# Nanobody Substitutions on a Helix-and-Loop Surface of S-Adenosylmethionine Decarboxylase

## The target and its site

The target was the S-adenosylmethionine decarboxylase proenzyme of a Bdellovibrionales bacterium, or possibly one domain of it. Enzymes of this family supply a building block for polyamine synthesis. The binder was a nanobody, a single antibody domain that reaches its target mainly through three loops, CDR1 to CDR3. Both chains are numbered sequentially from their first residue, not by an antibody scheme.

Target sequence: MNLDPDMSPESEEFEHLLGLHTIVEYIGAEREVIAHASALEPILLEAVRVCGATYIDHRVNQFVPYGASGVVLIAESHISFHSWPEHCYMAMDLFTCNLSMDASGAVQYVADRIGAERFESRVLKRGF

Starting nanobody: EVQLVESGGGLVQAGGSLRLSCVASGITISGNVMAWYRQPPGNERDWVATITKSGTHYADSVKGRFTVSRDNAKNTLYLQMNSLEPEDTATYYCWDLNANIWGQGTLVTVSS

Co-folded model of the target and the binder:
């Protein structure tokens, strides 16, 4: 039986495709970079430029004894992160309502700046 | 019209100093996230320094030698560059993240 070419398990049909949500696992990151909100802040702000998003505001939080989390509010939604220096790991997500936005450059830029050995990413379609 | 205009570039000997200015018009820069970038000849534009409400941040290659600051009364961002090296030769650009605008650039040439 020959099925439609769009019958792949990862193909989703939305009446209203509204957003793209990129989920990233950064693995083997440099501890000294991801331990400090002060180091991560400029990196995440540059990611906004790299993906072409429109900056609104941001907040970062330094954990004791180390590690950070934060959010960058963009007109298209957000970028957020949470680091675990003890695991050399950082979680990041980028949500955009601009369906033409390509997050891949920003994802790679962050990987390079935090010295990640590798990363794994997924793009989730959001809508109904 | 919203505009950023850089100035203060020029030819300088290694070990010297320059201060770059970025004058904003049509926007108020107080509290904005602003940055300096540079583009060495034949290379991509590289991040140099960022200023936010809470502090300043620097690329490793310029840490301890460069200082970003701003004068809100003059609506001007500055980059003080000390202990200049030939590797600092580049066109320097000012960027306002909030307005998403760039200046036209100012050329810095550091000779040995």
């Amino acid at each position: 039986m020959n099925l439609d070419p769009d019958m792949s398990p990862e193909s989703e049909e939305f009446e209203h495709l509204l957003g793209l949500h990129t989920i990233v696992e950064y693995i083997g990151a440099e501890r000294e970079v991801i331990a400090h909100a002060s180091a991560l802040e400029p990196i995440l702000l540059e990611a906004v430029r790299v993906c072409g998003a429109t900056y609104i505001d941001h907040r970062v939080n330094q954990f004791v004894p180390y590690g950070a989390s934060g959010v960058v509010l963009i007109a298209e939604s957000h970028i957020s992160f949470h680091s675990w220096p003890e695991h050399c790991y950082m979680a990041m997500d980028l949500f955009t309502c601009n369906l033409s936005m390509d997050a891949s450059g920003a994802v790679q830029y962050v990987a390079d700046r935090i010295g990640a050995e590798r990363f794994e990413s997924r793009v989730l379609k959001r809508g109904f | 019209e919203v505009q950023l205009v850089e100035s203060g570039g020029g030819l300088v000997q290694a070990g010297g100093s320059l201060r770059l200015s970025c004058v904003a018009s049509g926007i108020t820069i107080s509290g904005n996230v602003m940055a300096w970038y540079r583009q060495p000849p034949g290379n991509e534009r590289d991040w140099v320094a960022t200023i936010t409400k809470s502090g300043t941040h620097y690329a490793d290659s310029v840490k301890g030698r460069f200082t970003v600051s701003r004068d809100n009364a003059k609506n001007t961002l500055y980059l003080q560059m000390n202990s200049l090296e030939p590797e600092d030769t580049a066109t320097y650009y000012c960027w306002d993240l909030n307005a998403n605008i760039w200046g036209q650039g100012t050329l810095v040439t550091v000779s040995s």

The site combined several kinds of chemistry. Its helices offered Pro42 and Leu45 as nonpolar ground, Glu41 and Glu46 as acids, and Arg49 as a base, with Tyr109 and Arg113 nearby. A loop running from Gly52 to Tyr55 led into a strand carrying Ile56, Asp57 and His58.

In the starting design, the binder's Val33 and Leu97 met target Leu45 and Tyr55, while its Tyr37, Trp95 and Trp102 gathered around Arg49. Binder Trp47 lay against Pro42 and Arg113. Each round below tested substitutions on the working design, the best found up to that point. The structures and the changes in binding alike are a model's predictions; none was observed in an experiment.

## Round 1: His57 to Val and Trp95 to Asp

The likely effect of His57 to Val with Trp95 to Asp was that binding got neither stronger nor weaker, so the working design was unchanged. In CDR2, His57 had hydrogen-bonded through its side chain to the backbone of target Ser38 and also to Glu41; Val57 kept only a nonpolar contact with Pro42. In CDR3, Trp95 had lain against Arg49, and Asp95 formed a salt bridge with it. That new charge pairing may have offset the lost hydrogen bonds, though the pair was not separated.

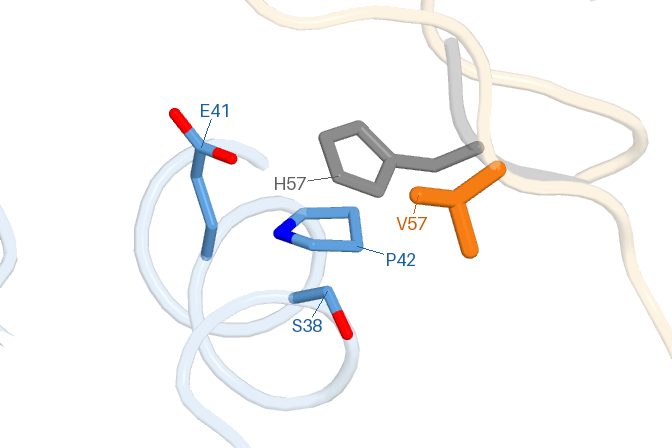
Binder His57 to Val, with the old side chain in gray, the new one in orange and target residues Ser38, Glu41 and Pro42 in blue. Here and below, any dashes link polar atoms that lie close in one sampled model; the text goes by what most predictions agree on, which may be fewer bonds.

## Round 2: His57 to Leu

It was through His57 to Leu alone that the binder was modified, and its predicted affinity for the target fell sharply. The starting design was retained. His57 had held polar contacts with Ser38 and Glu41 beside Pro42. Leucine cannot form side-chain hydrogen bonds, which may have contributed, but the model settled on no reliable placement for this variant, so its contacts could not be read.

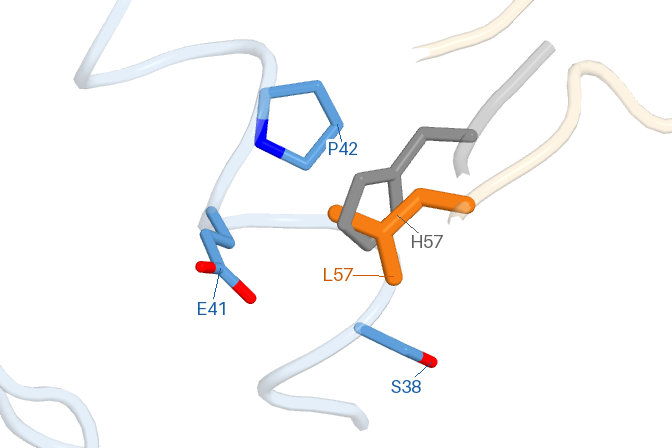
Binder His57 to Leu, shown with target residues Ser38, Glu41 and Pro42.

## Round 3: Leu97 to His

For the binder carrying Leu97 to His, the predicted association with the target was favored over the working design, and His97 was carried forward. Leu97, in CDR3, had touched target Leu45, Val48 and Tyr55. His97 kept Leu45 and Tyr55 but lost Val48. The contacts showed no new interaction that would account for the improvement.

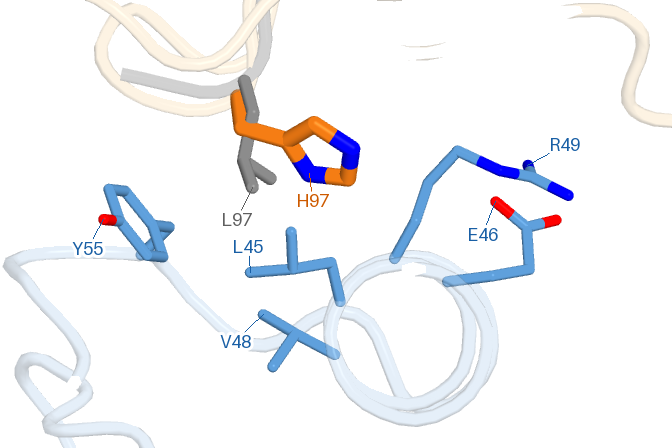
Binder Leu97 to His, shown with target residues Leu45, Glu46, Val48, Arg49 and Tyr55.

## Round 4: Thr52 to Ile and Asn100 to Phe

Predicted affinity for the variant with Thr52 to Ile and Asn100 to Phe went down by a large margin, and neither substitution was kept. Thr52, in CDR2, had made slight contact with target Glu41, Leu45 and His58; Asn100, in CDR3, had brushed Ala53 and Thr54. Both changes put a larger, nonpolar side chain where a polar one had been, a possible mismatch. Without a dependable modelled pose, the two could not be told apart.

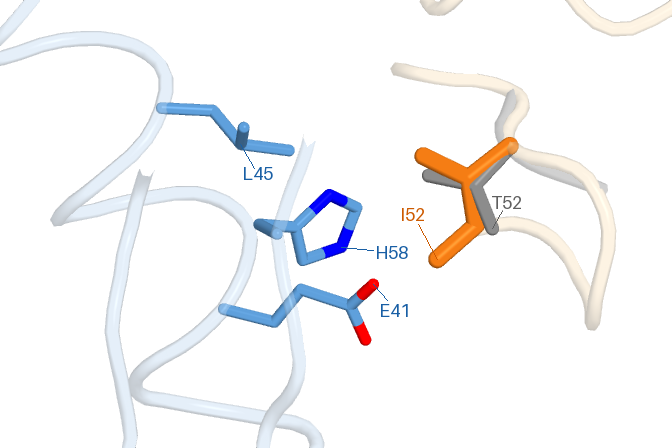
Binder Thr52 to Ile, laid onto the earlier design's pose, with target residues Glu41, Leu45 and His58.

## Round 5: Thr50 to Gly and Ser54 to Ile

The likely effect of Thr50 to Gly with Ser54 to Ile was that binding got much weaker, and the working design stood. Both positions lie in CDR2. Thr50 had lightly touched target Pro42 and Leu45, and Ser54 had come near Glu41. Glycine removed a side chain beside the nonpolar patch, while isoleucine placed a nonpolar one near an acid. Either could have hurt, but the model gave no trustworthy interface from which to judge.

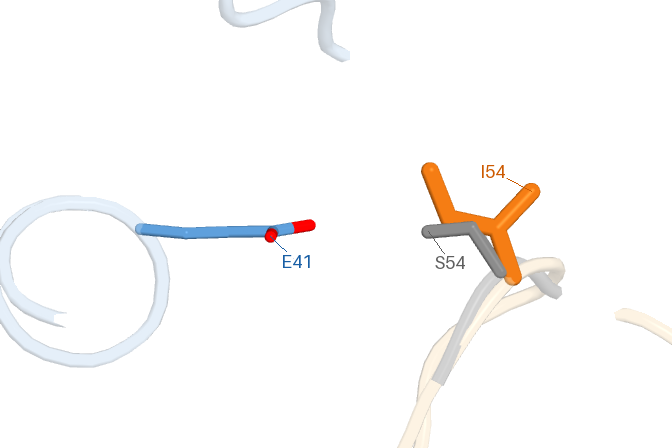
Binder Ser54 to Ile, laid onto the earlier design's pose, with target residue Glu41.

## Round 6: Val33 to Leu and Asn98 to Asp

It was through Val33 to Leu and Asn98 to Asp that the binder was modified, and its predicted affinity for the target fell steeply. The working design kept Val33 and Asn98. Val33, in CDR1, had rested against target Leu45 and Tyr55, and Asn98, in CDR3, against Tyr55. The first change enlarged a nonpolar side chain; the second introduced a negative charge. No reliable pose emerged to show which mattered.

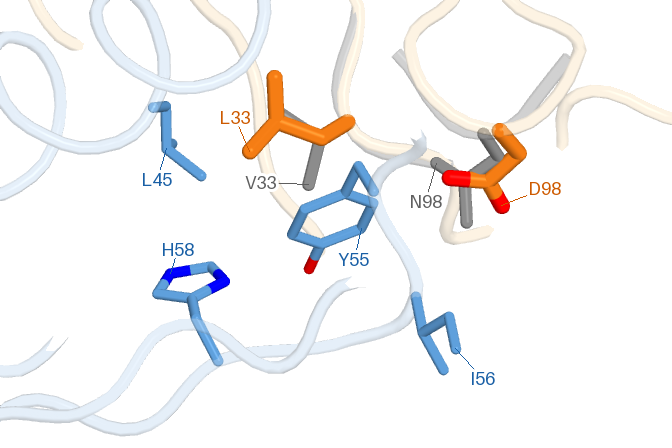
Binder Val33 to Leu and Asn98 to Asp, laid onto the earlier design's pose, with target residues Leu45, Tyr55, Ile56 and His58.

## Round 7: Asn98 to Ile

For the binder carrying Asn98 to Ile, the predicted association with the target was strongly disfavored relative to the working design, which therefore kept Asn98. The old and new side chains both lay against target Tyr55. The contacts thus did not explain the loss, and showed that touching Tyr55 was not sufficient at this position.

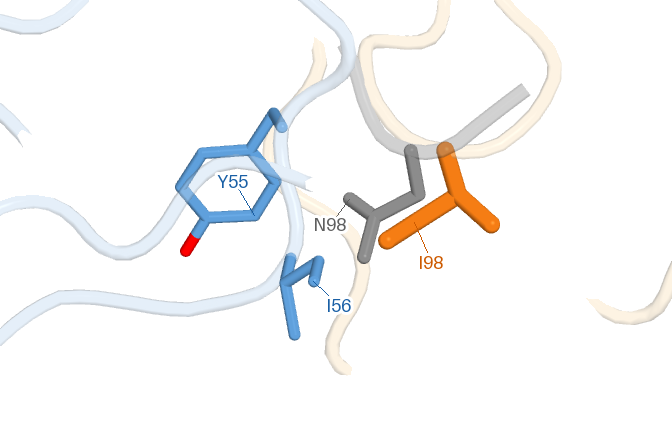
Binder Asn98 to Ile, shown with target residues Tyr55 and Ile56.

## Round 8: Asn98 to Tyr and Asn100 to Gly

Predicted affinity for the variant with Asn98 to Tyr and Asn100 to Gly went down greatly, and both asparagines stayed. Tyr98 had only marginal contact with target Tyr55 and Ile56, whereas Asn98 had sat firmly against Tyr55. Gly100 lost the light touch on Ala53 and Thr54. The weakened hold on the loop may have contributed, with the two changes left unresolved.

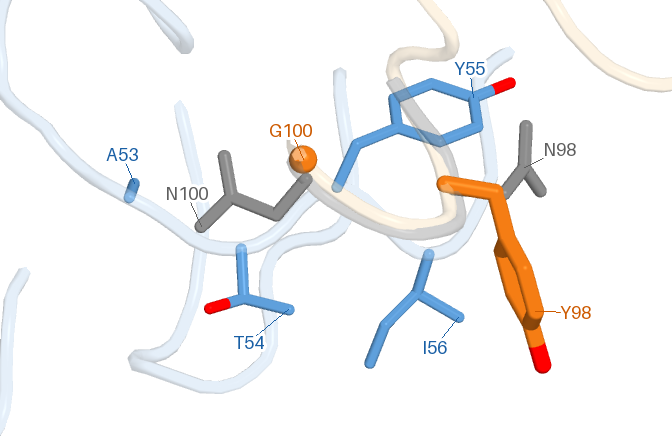
Binder Asn98 to Tyr and Asn100 to Gly, shown with target residues Ala53, Thr54, Tyr55 and Ile56.

## Round 9: Thr50 to Phe and His57 to Ile

The likely effect of Thr50 to Phe with His57 to Ile was that binding got stronger, and both joined His97 in the working design. Phe50 settled against target Pro42 and Leu45, which Thr50 had merely grazed. Ile57 touched Glu41 and Pro42 but gave up the histidine's hydrogen bonds. Elsewhere, His97 gained a hydrogen bond to the backbone of Leu45, and binder Trp47 reached Glu46. On the debit side, Val33 lost Leu45, and binder Asp46 came near the like-charged Glu46. Greater nonpolar contact may have outweighed these losses.

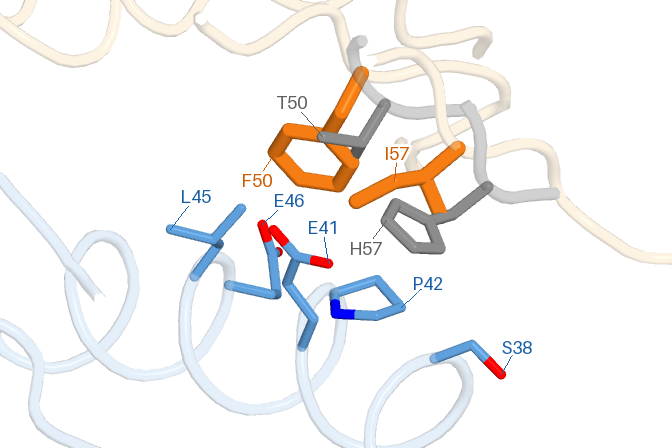
Binder Thr50 to Phe and His57 to Ile, shown with target residues Ser38, Glu41, Pro42, Leu45 and Glu46.

## Round 10: His97 to Met and Asn100 to Gln

It was through His97 to Met and Asn100 to Gln that the binder was modified, and its predicted affinity for the target rose. Both were carried forward. Met97 kept target Leu45 and Tyr55 but dropped Val48, Arg49 and the hydrogen bond to Leu45's backbone. Asn100 had been hydrogen-bonded to Ala53's backbone and to Thr54. Gln100 retained both, added Gly52's backbone and lay against Thr54. Its longer amide side chain may have helped, although the pair was not separated.

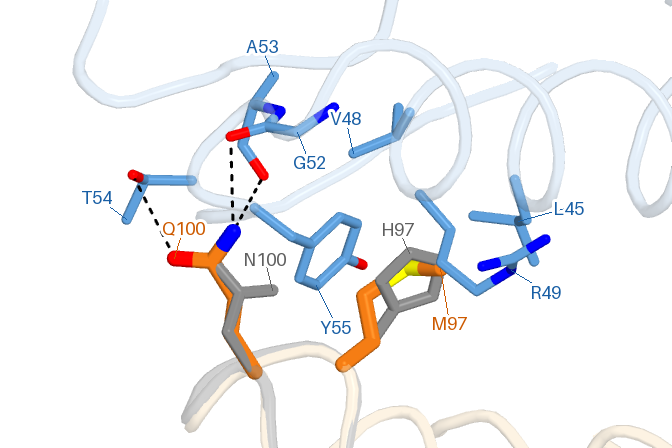
Binder His97 to Met and Asn100 to Gln, shown with target residues Leu45, Val48, Arg49, Gly52, Ala53, Thr54 and Tyr55.

## Round 11: Phe50 to Thr and Ile57 to Thr

For the binder carrying Phe50 to Thr and Ile57 to Thr, the predicted association with the target was heavily disfavored relative to the working design, which kept Phe50 and Ile57. Thr50 only skimmed Pro42 and lost Leu45; Thr57 held Pro42 but lost Glu41. Trp47 also parted from Glu46, and Gln100 from Gly52's backbone. Two smaller, more polar side chains probably suited the nonpolar patch less well.

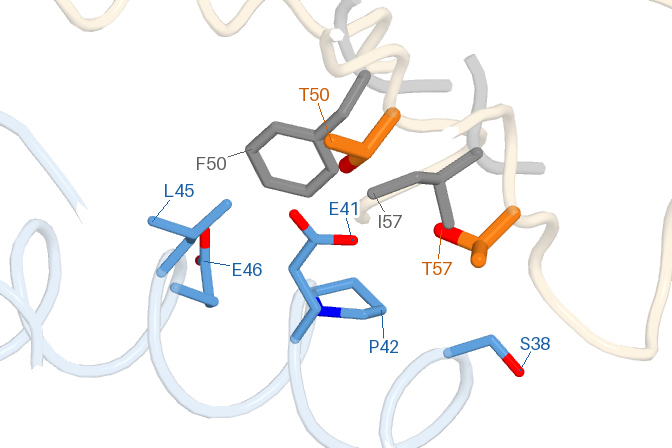
Binder Phe50 to Thr and Ile57 to Thr, shown with target residues Ser38, Glu41, Pro42, Leu45 and Glu46.

## Round 12: Phe50 to Met and Ser54 to Val

Predicted affinity for the variant with Phe50 to Met and Ser54 to Val went down, and neither change was adopted. Met50 still covered target Pro42 and Leu45, as Phe50 had. Val54 lost Ser54's faint contact with Glu41. So small a difference did not clearly explain the decline, nor assign it to either position.

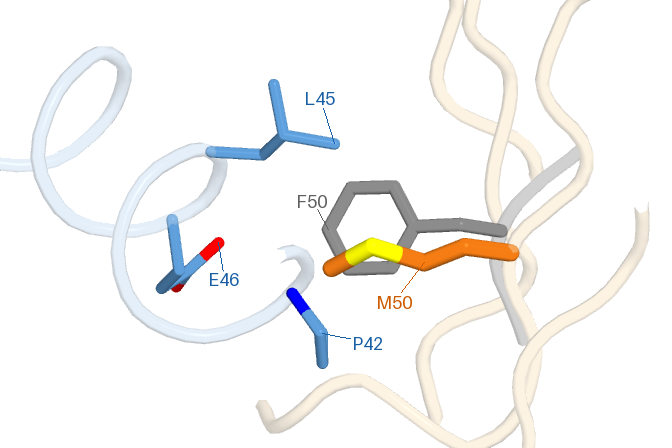
Binder Phe50 to Met, shown with target residues Pro42, Leu45 and Glu46.

## Round 13: Ile57 to Leu

The likely effect of Ile57 to Leu was that binding got neither stronger nor weaker; Ile57 remained in the working design. Both side chains rested against target Glu41 and Pro42. Gln100 lost its hydrogen bond to Gly52's backbone, without a clear predicted cost. The similar size and nonpolar character of the two residues may explain the near tie.

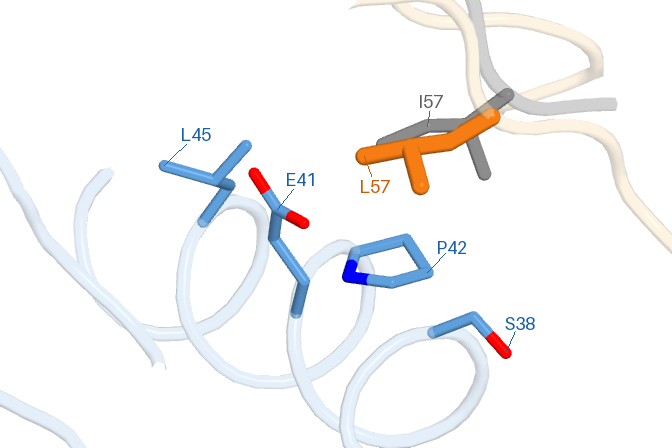
Binder Ile57 to Leu, shown with target residues Ser38, Glu41, Pro42 and Leu45.

## Round 14: Phe50 to Tyr and Lys53 to Val

It was through Phe50 to Tyr and Lys53 to Val that the binder was modified, and its predicted affinity for the target fell far. The working design kept Phe50 and Lys53. Tyr50 stayed on Leu45 and gained a hydrogen bond to Glu46, but left Pro42. In CDR2, Lys53 had formed a salt bridge with target Asp57, which uncharged Val53 could not replace. That loss may have contributed, though the tyrosine was not tested alone.

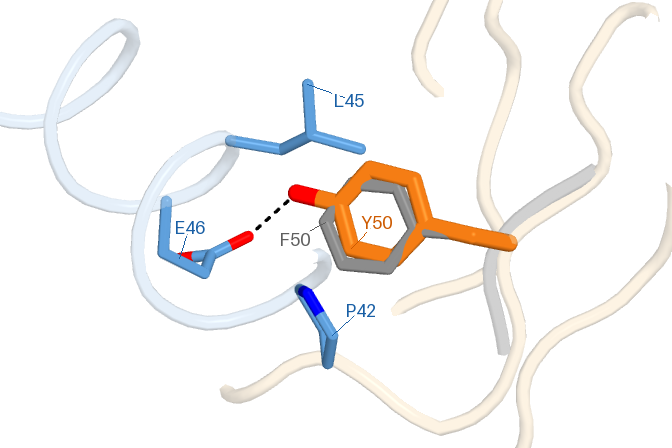
Binder Phe50 to Tyr, shown with target residues Pro42, Leu45 and Glu46.

## Round 15: Phe50 to Val

For the binder carrying Phe50 to Val, the predicted association with the target was strongly disfavored relative to the working design, and Phe50 was retained. Val50 lost Pro42 and only grazed Leu45, while Trp47 withdrew from Glu46. Valine is nonpolar but much smaller than phenylalanine, so insufficient reach was a plausible reason.

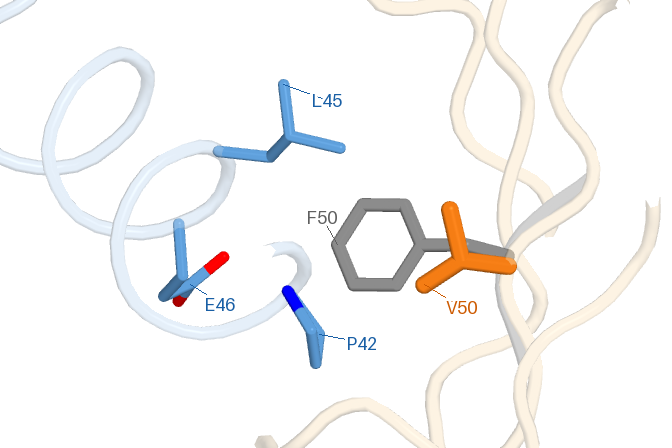
Binder Phe50 to Val, shown with target residues Pro42, Leu45 and Glu46.

## Round 16: Phe50 to Trp and Ile57 to Arg

Predicted affinity for the variant with Phe50 to Trp and Ile57 to Arg went down severely, leaving the working design as it was. Phe50 had covered Pro42 and Leu45, and Ile57 had touched Glu41 and Pro42. Tryptophan is bulkier, and arginine brought a positive charge that might have been expected to suit Glu41. The modelled interface was too uncertain to show why the pair failed to help.

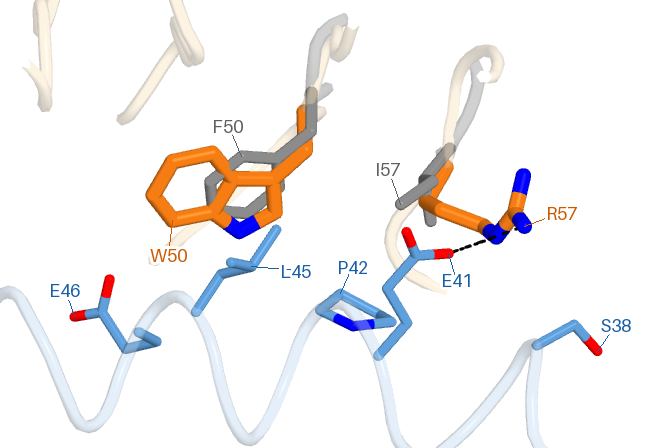
Binder Phe50 to Trp and Ile57 to Arg, shown with target residues Ser38, Glu41, Pro42, Leu45 and Glu46.

## Round 17: Ile57 to Thr and Gln100 to Asn

The likely effect of Ile57 to Thr with Gln100 to Asn was that binding got weaker, and both original residues stayed. Thr57 held Pro42 but not Glu41. Asn100 made no lasting contact, forfeiting Gln100's hydrogen bonds to Thr54 and to the backbones of Gly52 and Ala53. Losing that polar anchor may have mattered, even though binder Asp46 also moved away from like-charged Glu46.

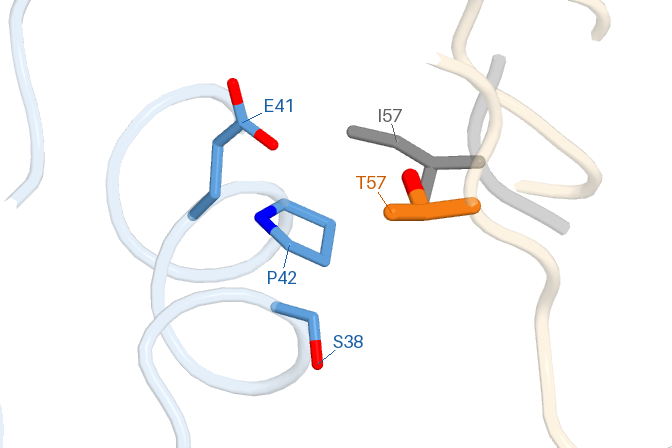
Binder Ile57 to Thr, shown with target residues Ser38, Glu41 and Pro42.

## Round 18: Phe50 to Thr and Gln100 to Asn

It was through Phe50 to Thr and Gln100 to Asn that the binder was modified, and its predicted affinity for the target dropped markedly. Phe50 and Gln100 were kept. The substitutions put at risk both the nonpolar cover over Pro42 and Leu45 and the polar hold on the Gly52 to Thr54 loop. With no dependable pose, their shares could not be divided.

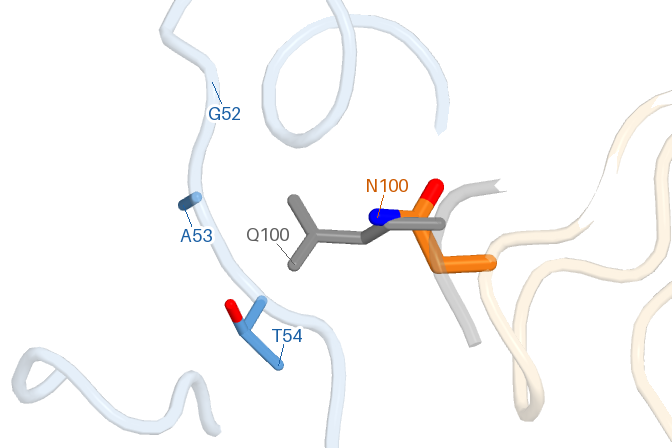
Binder Gln100 to Asn, shown with target residues Gly52, Ala53 and Thr54.

## The best design

The best design was the one formed in Round 10. It differed from the start by Thr50 to Phe, His57 to Ile, Leu97 to Met and Asn100 to Gln, and was predicted to bind far more strongly than the starting nanobody.

Best nanobody: EVQLVESGGGLVQAGGSLRLSCVASGITISGNVMAWYRQPPGNERDWVAFITKSGTIYADSVKGRFTVSRDNAKNTLYLQMNSLEPEDTATYYCWDMNAQIWGQGTLVTVSS

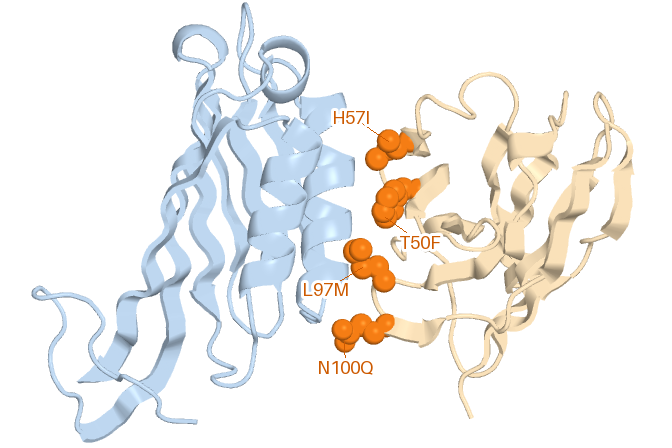
The whole complex, with the target in pale blue, the binder in pale orange and the side chains that differ from the start as orange spheres.

## What this target wants from a binder

The predictions favored a large nonpolar side chain at binder position 50, over target Pro42 and Leu45. Phenylalanine served best; valine, tested alone, was much too small. Threonine, methionine, tyrosine and tryptophan also fared worse, but always alongside another change.

At position 57, beside Glu41 and Pro42, isoleucine and leucine were predicted to be equivalent once Phe50 was present. Leucine had done badly in the starting background, so this preference depended on its surroundings. Threonine appeared only in weaker pairs.

Near the Gly52 to Thr54 loop, the predictions favored a polar side chain long enough to hydrogen-bond, as Gln100 did, though its benefit was never isolated. Asn98, against Tyr55, was best left alone: isoleucine failed there by itself, and aspartate and tyrosine failed in pairs. Position 97 tolerated more variety. Histidine improved on leucine, and methionine was favored later, together with Gln100.

Lys53 was worth keeping for its salt bridge with Asp57, although its removal was tested only with another change. Around Arg49, Tyr37, Trp95 and Trp102 supplied aromatic contacts. Only Trp95 was varied, and aspartate there was tolerated in combination. The main things to avoid were small side chains at position 50 and the loss of polar contact with the loop.